# Shaping a nanobody against a ParE-like toxin domain

The site on this bacterial ParE-like toxin domain-containing protein poses a mixed chemical problem. Its helices, strands and loops present aromatic and aliphatic side chains among lysines and glutamates, so a binder has to cover greasy surface without leaving charges stranded away from water.

Target sequence: MKHLTLPRFWQCYHQLPKEIQALADKNYELLKVDPYHPSLHFKKVGRRKQLQSVRVGDSYRALGVEKSEGIVWFWIGTHGDYDAILAQK

Starting nanobody (VHH): EVQLVESGGGLVKPGGSLRLSCAASGFTFEYYPMAWFRQAPGKEREFVSKIRPDGYAKYADSVKGRFTISRDNAKNSLYLQMNSLRAEDTAVYYCARLKEFFFDDPDIWGQGTLVTVSS

Computed backbone of the complex, before any changes:
Amino acid sequence: MKHLTLPRFWQCYHQLPKEIQALADKNYELLKVDPYHPSLHFKKVGRRKQLQSVRVGDSYRALGVEKSEGIVWFWIGTHGDYDAILAQK
Amino acid sequence: EVQLVESGGGLVKPGGSLRLSCAASGFTFEYYPMAWFRQAPGKEREFVSKIRPDGYAKYADSVKGRFTISRDNAKNSLYLQMNSLRAEDTAVYYCARLKEFFFDDPDIWGQGTLVTVSS
């Protein structure tokens, strides 16, 4: 399974605290080799289950959309903003 | 289907400049990191530069400060501006698509464009 990004993902990423950026990097390495690792909470989310979610520490989440090419990660941010995004969709 | 087509190669004198272009088709260009590689006669293909979807770039030490990689996601195009060219830069230059955002492994290659730096 490929993991791809929109440019917007990186804009969100650079706004994160440096320690959260490092944890996101670690979790993406883990996602490549062990996508079912318990710490990731890698799962489908949203009303239509078209979004993919991973946990980045206790307070952060990343979101991707499943496309024919793979998962396209488009956002990373706080758990609160994540909840707001999911409530809309 | 999936294609990368390079252009802009040619003969240039030492100290000169060239701009290479790569037109991408058959895939969603903005999802992928992209790269330039080169192969001099009798040598293995070597990394030149890579660029993330958001424009963040890295360079081989041998070209740092002289070459600039860029991309235009709206035009599905990758570029390499080469300044202060040296005889050692003589090579076939290849556009490449990288598999994923944390891998440096290419999965699609262009046909190459020849750059000759000679008096």

Residues are numbered sequentially along each chain rather than by an antibody scheme. All structures and binding effects described here came from computational prediction, not from experiment. Each step made one swap in the nanobody and was compared with the incumbent, the best design up to that point.

## Step 1: F27→E

F27, in CDR1, only grazed the target's E69. What F27→E did to predicted binding was reduce it sharply. The variant had no reliable pose to inspect, but an acid near E69 may have been repelled, or the loop may have needed the ring for support.

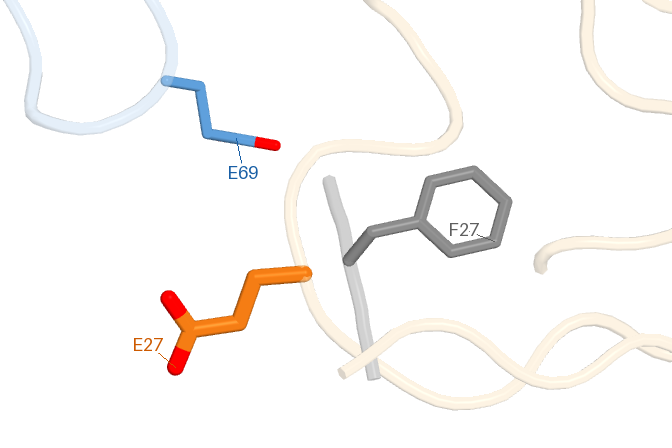
F27→E near target E69, with the variant laid onto the incumbent's pose, the old side chain gray, the new one orange and the target blue. Here and below, any dashes link polar atoms that lie close in one sampled model; the description keeps to bonds found in a majority of the models.

## Step 2: P53→H

P53, in CDR2, rested against the target's P7. Owing to P53→H, the modelled complex weakened greatly. No convincing pose emerged. Proline is compact and restrains the backbone, and histidine probably offered neither the fit nor the stiffness.

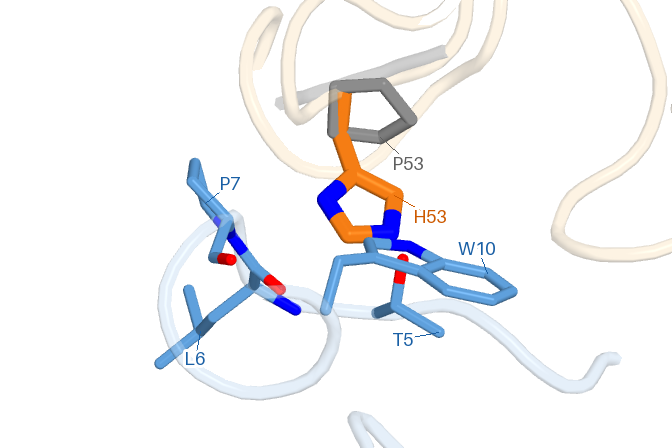
P53→H, laid onto the incumbent's pose, with target T5, L6, P7 and W10.

## Step 3: Y32→V

Y32, in CDR1, lay against the target's L4 and hydrogen-bonded to its E69. Y32→V seemed to diminish predicted affinity severely. The pose was uncertain, though valine lacks both the reach and the hydroxyl that those contacts presumably required.

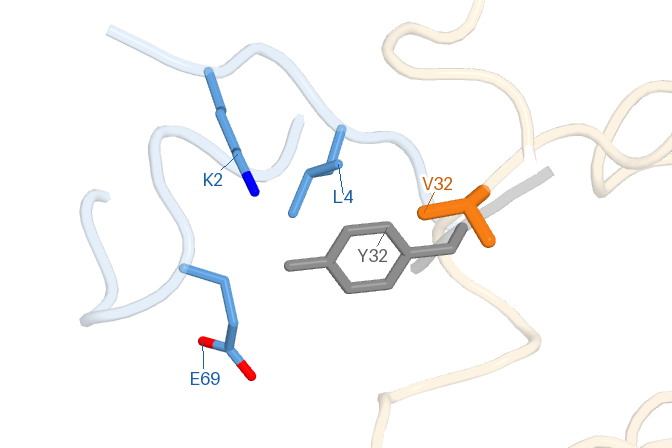
Y32→V with target K2, L4 and E69.

## Step 4: F103→N

F103, in CDR3, leaned on the target's K32. The effect of F103→N on computed binding was to improve it, and the variant became the incumbent. N103 only brushed K32, while the binder's E100 gained a hydrogen bond to the backbone of target H3. A small polar residue may have let CDR3 settle closer to that strand.

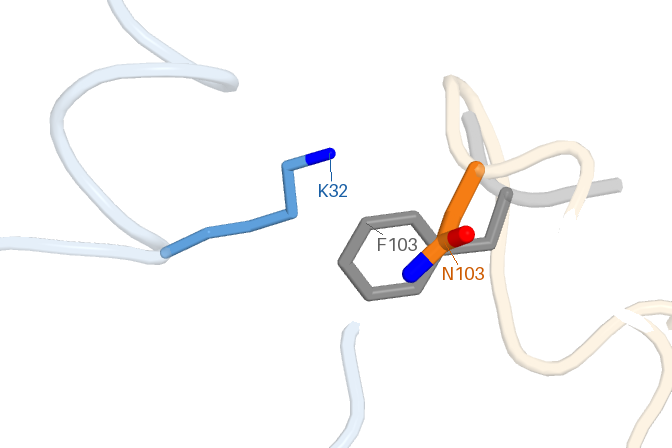
F103→N beside target K32.

## Step 5: R52→F

R52, in CDR2, packed against the target's W10 and hydrogen-bonded to its H14. With R52→F, the predicted complex became far weaker and could not be placed with confidence. Phenylalanine offers a flat face but no charge or hydrogen-bond donor, which suggests that bulk alone was insufficient.

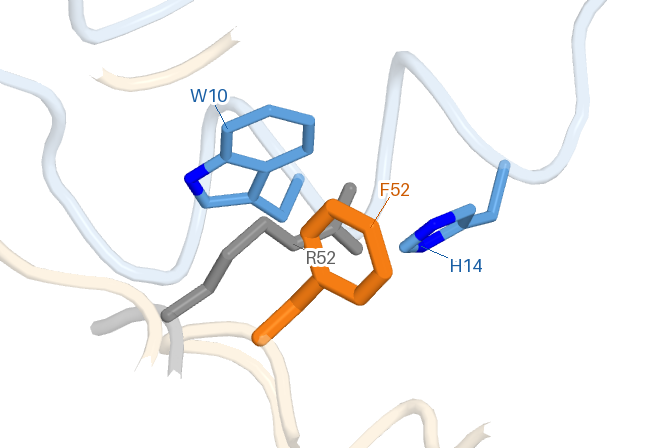
R52→F with target W10 and H14.

## Step 6: P33→F

P33, in CDR1, made no consistent contact with the target. P33→F appeared to enhance modelled affinity greatly and was carried forward alongside N103. The new ring met the target's W10, and the binder's P53 now reached that tryptophan too. Fuller cover of its broad aromatic surface likely explained the gain.

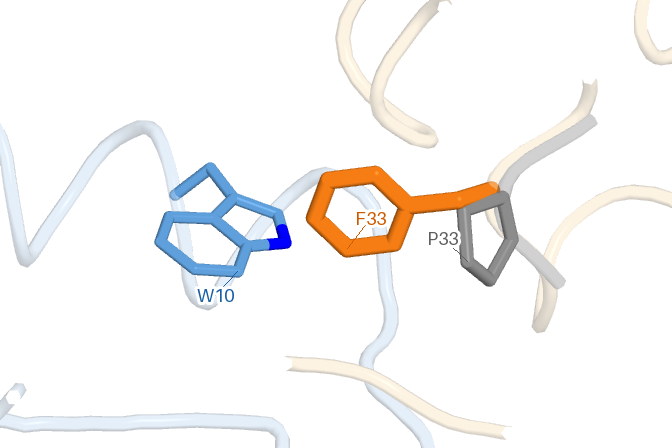
P33→F beside target W10.

## Step 7: R52→S

In this incumbent, R52 lay against the target's W10 and H14, hydrogen-bonding to the latter. What R52→S did to expected binding was cut it steeply. Serine, probably too short, held no lasting contact. The binder's Y56 reached H14, but CDR3 lost its hydrogen bonds to the backbone of target H3 and its contact with target E29.

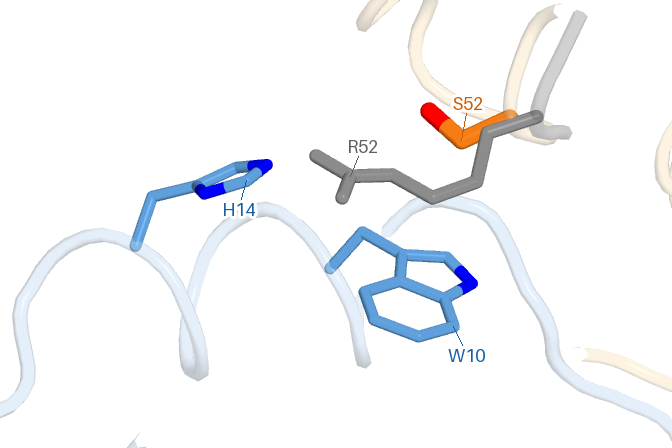
R52→S with target W10 and H14.

## Step 8: R97→E

R97, in CDR3, held its positive charge close to that of the target's K2. As a result of R97→E, the computed complex weakened. E97 formed no salt bridge or other steady contact with the target. The backbone of binder T28 gained a hydrogen bond to target E69, but E100 and F101 in CDR3 let go of target H3. Arginine may have supported the loop's shape despite the apparent repulsion.

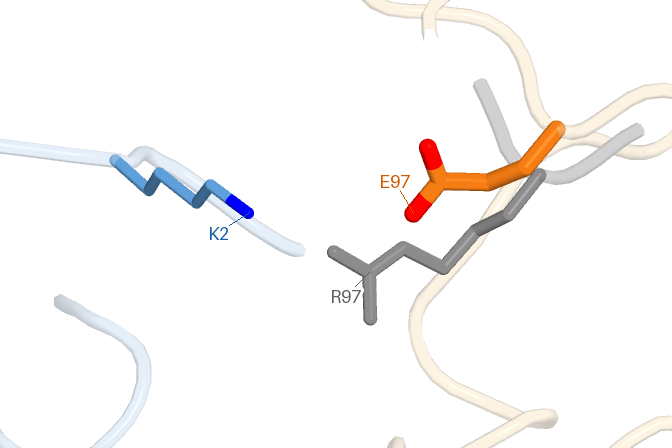
R97→E near target K2.

## Step 9: Y32→V

Y32 still touched the target's L4 and hydrogen-bonded to its E69, now in a binder carrying F33 and N103. Y32→V again seemed to lower predicted affinity drastically. Valine scarcely reached L4, and the E69 bond vanished. Binder Y31 gained a backbone bond with target T5, while CDR3 traded its bonds to target H3 for links from E100 to target Y28 and K32. These apparently could not replace the tyrosine.

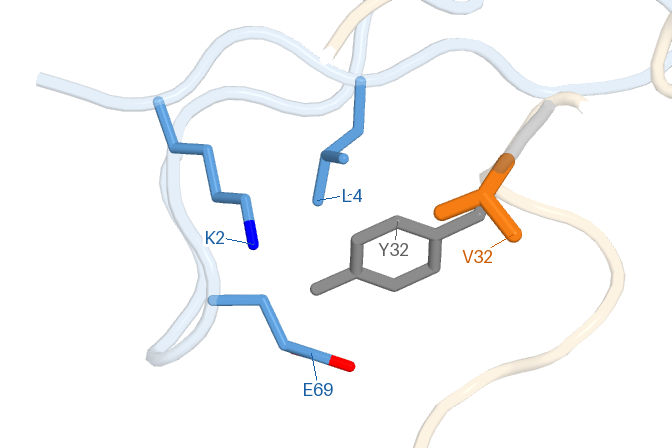
Y32→V in the later background, with target K2, L4 and E69.

## Step 10: D54→N

D54, in CDR2, sat against the target's P7 and W10. What D54→N did to modelled binding was reduce it greatly. Asparagine kept both contacts and the binder's Y56 gained one with target H14, so the contacts did not explain the loss. Since the two side chains are nearly the same shape, the negative charge may have mattered.

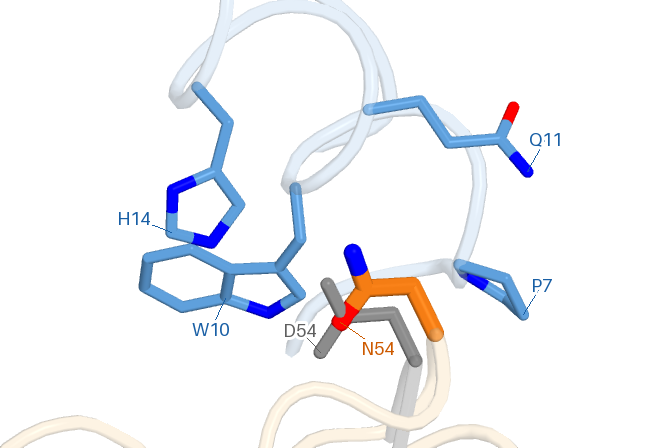
D54→N with target P7, W10, Q11 and H14.

## Step 11: Y31→N

Y31, in CDR1, spread across the target's L4, L6, E69 and V72. Owing to Y31→N, the predicted complex weakened severely, leaving no trustworthy pose. A small amide was probably a poor substitute for a ring covering this mostly hydrophobic patch.

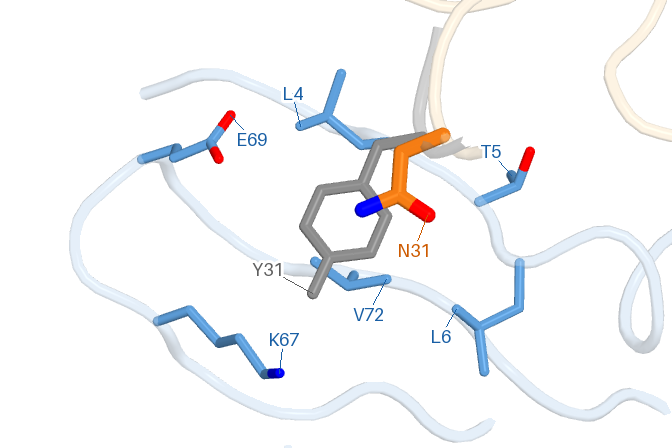
Y31→N with target L4, T5, L6, K67, E69 and V72.

## Step 12: R52→I

R52 contacted the target's W10 and H14, with a hydrogen bond to the histidine. R52→I seemed to diminish computed affinity sharply. Isoleucine kept only W10. The binder's D54 and Y56 picked up H14 and its Y32 bonded to target K2, while its F102 left target E29. Hydrophobic contact with the tryptophan was apparently only part of arginine's contribution.

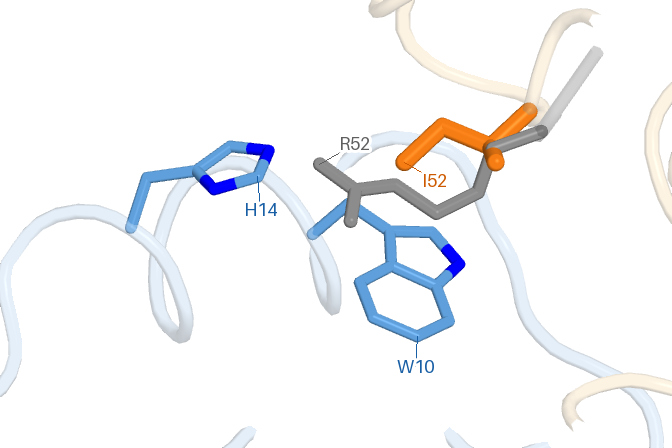
R52→I with target W10 and H14.

## Step 13: D54→S

D54 remained beside the target's P7 and W10. The effect of D54→S on predicted binding was a steep reduction, with no dependable pose. Serine is polar but shorter and uncharged, so the result was consistent with a need for the carboxylate.

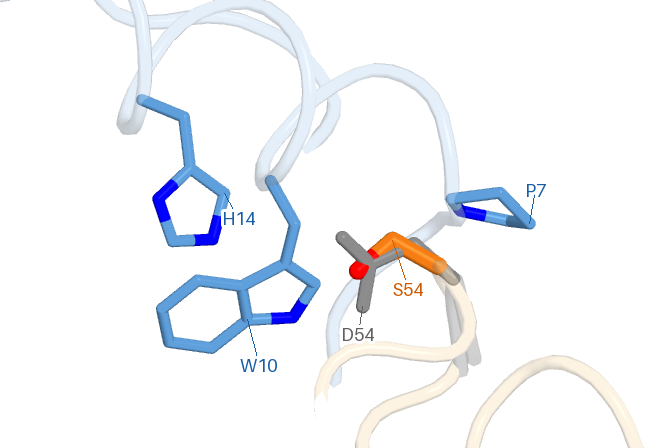
D54→S with target P7, W10 and H14.

## Step 14: F101→I

F101, in CDR3, made a backbone-to-backbone hydrogen bond with the target's H3 and packed among its H3, L4, T5, W10, Y28 and W73. Owing to F101→I, the modelled complex strengthened, and the swap joined F33 and N103 in the incumbent.

Isoleucine gave up L4 and W73, kept the rest, and added a hydrogen bond from its backbone to target K32. The binder's E100 also met K32, and its Y31 paired backbones with target T5. The smaller, branched side chain may have let both loops seat more closely.

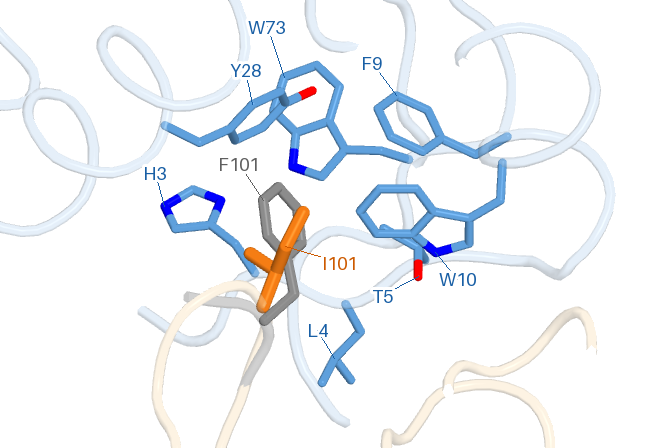
F101→I among target H3, L4, T5, F9, W10, Y28 and W73.

## Step 15: R52→Y

R52 now touched only the target's W10. R52→Y appeared to lower expected affinity greatly. Tyrosine reached both W10 and target H14, which the binder's D54 and Y56 also engaged, but the binder's backbone lost hydrogen bonds to target T5 and K32. The ring may have gained local contact at the expense of the wider fit.

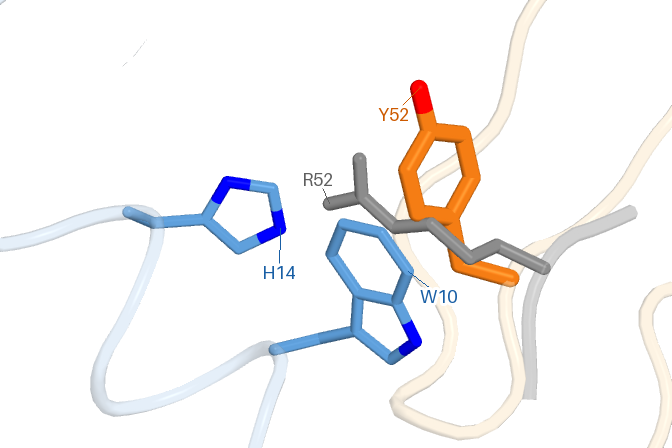
R52→Y with target W10 and H14.

## Step 16: F33→K

F33 rested on the target's W10. What F33→K did to computed binding was reduce it. Lysine found no stable partner on the target. Although binder I101 reached target F9, E30 in CDR1 parted from target P7, and CDR3 lost contacts with target K32. This supported the inference that an aromatic ring suits position 33.

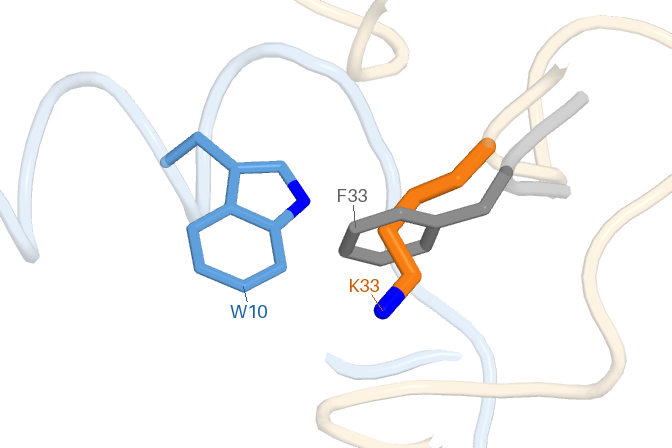
F33→K beside target W10.

## Step 17: E100→D

E100 hydrogen-bonded to the backbone of the target's H3 and lay against its K32. With E100→D, the predicted complex weakened. Aspartate merely skimmed the target's first four residues. Binder F102 gained packing on H3 and K32, but I101 lost its hold on target W10 and K32, and Y31 its bond to target T5. The charge was unchanged, so the shorter reach was the likely cause.

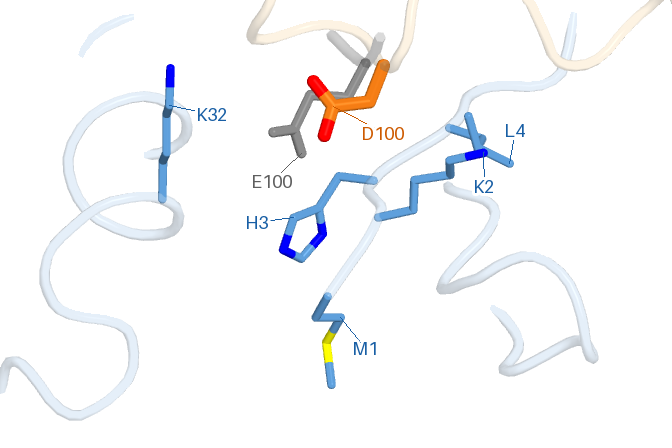
E100→D with target M1, K2, H3, L4 and K32.

## Step 18: D54→L

D54 still bordered the target's P7 and W10. D54→L seemed to diminish modelled affinity severely, and no clear pose was found. Even beside these nonpolar neighbours, leucine fared as asparagine and serine had, again suggesting a role for aspartate's charge.

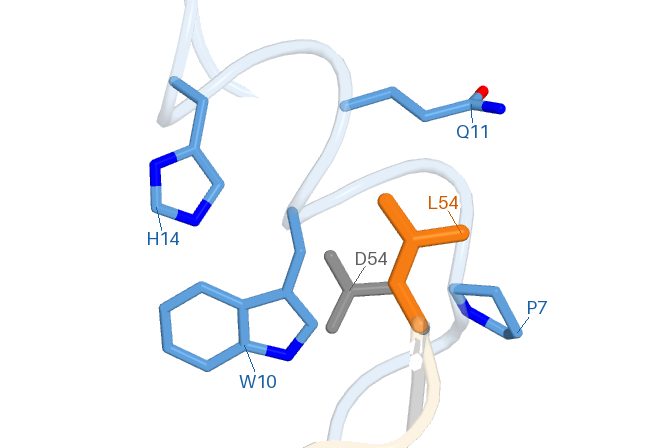
D54→L with target P7, W10, Q11 and H14.

## Step 19: K99→Q

K99, in CDR3, made only glancing contact with the target's K2 and L4. What K99→Q did to predicted binding was essentially nothing, and the incumbent stayed. Glutamine touched the same residues just as lightly, so the charge here probably mattered little.

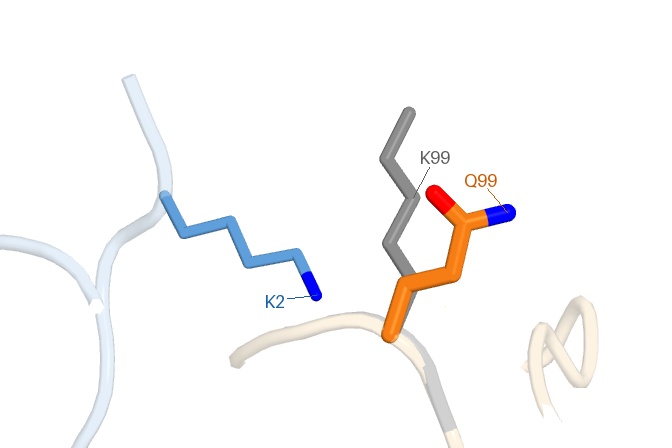
K99→Q near target K2.

## What this target wants from a binder

The best design carried P33→F + F101→I + F103→N and was predicted to bind far better than the start, with a confidently modelled interface.

Final sequence: EVQLVESGGGLVKPGGSLRLSCAASGFTFEYYFMAWFRQAPGKEREFVSKIRPDGYAKYADSVKGRFTISRDNAKNSLYLQMNSLRAEDTAVYYCARLKEIFNDDPDIWGQGTLVTVSS

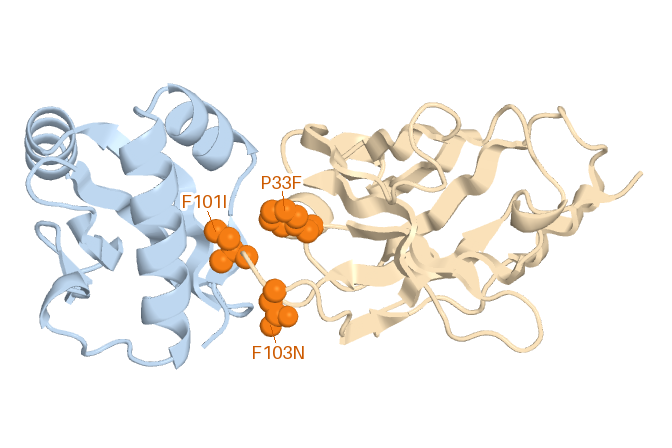
The whole final complex, with the target pale blue, the binder pale orange and the side chains that differ from the start as orange spheres.

In CDR1, the predictions favored aromatic side chains: Y31 over the target's L4, L6 and V72, Y32 reaching its L4 and E69, and F33 against its W10. In CDR2, around the target's P7 and W10, they favored a long, positive R52, a compact P53 and an acidic D54. Arginine stayed ahead even without its hydrogen bond to target H14, so that bond cannot be the whole explanation.

In CDR3, they favored a glutamate at 100, long enough to reach the backbone of target H3, with isoleucine at 101 and a small polar asparagine at 103 in place of phenylalanines. Binder F102 covered target W10, D25 and Y28, and binder D107 formed a salt bridge with target K2, though neither was varied.

The predictions argued against removing the CDR1 rings, including the lightly engaged F27, and against neutralizing R52 or D54, shortening E100 or reversing the charge of R97. They tended to prefer designs that surrounded the target's W10 while keeping hydrogen bonds to the backbone of its N-terminal strand.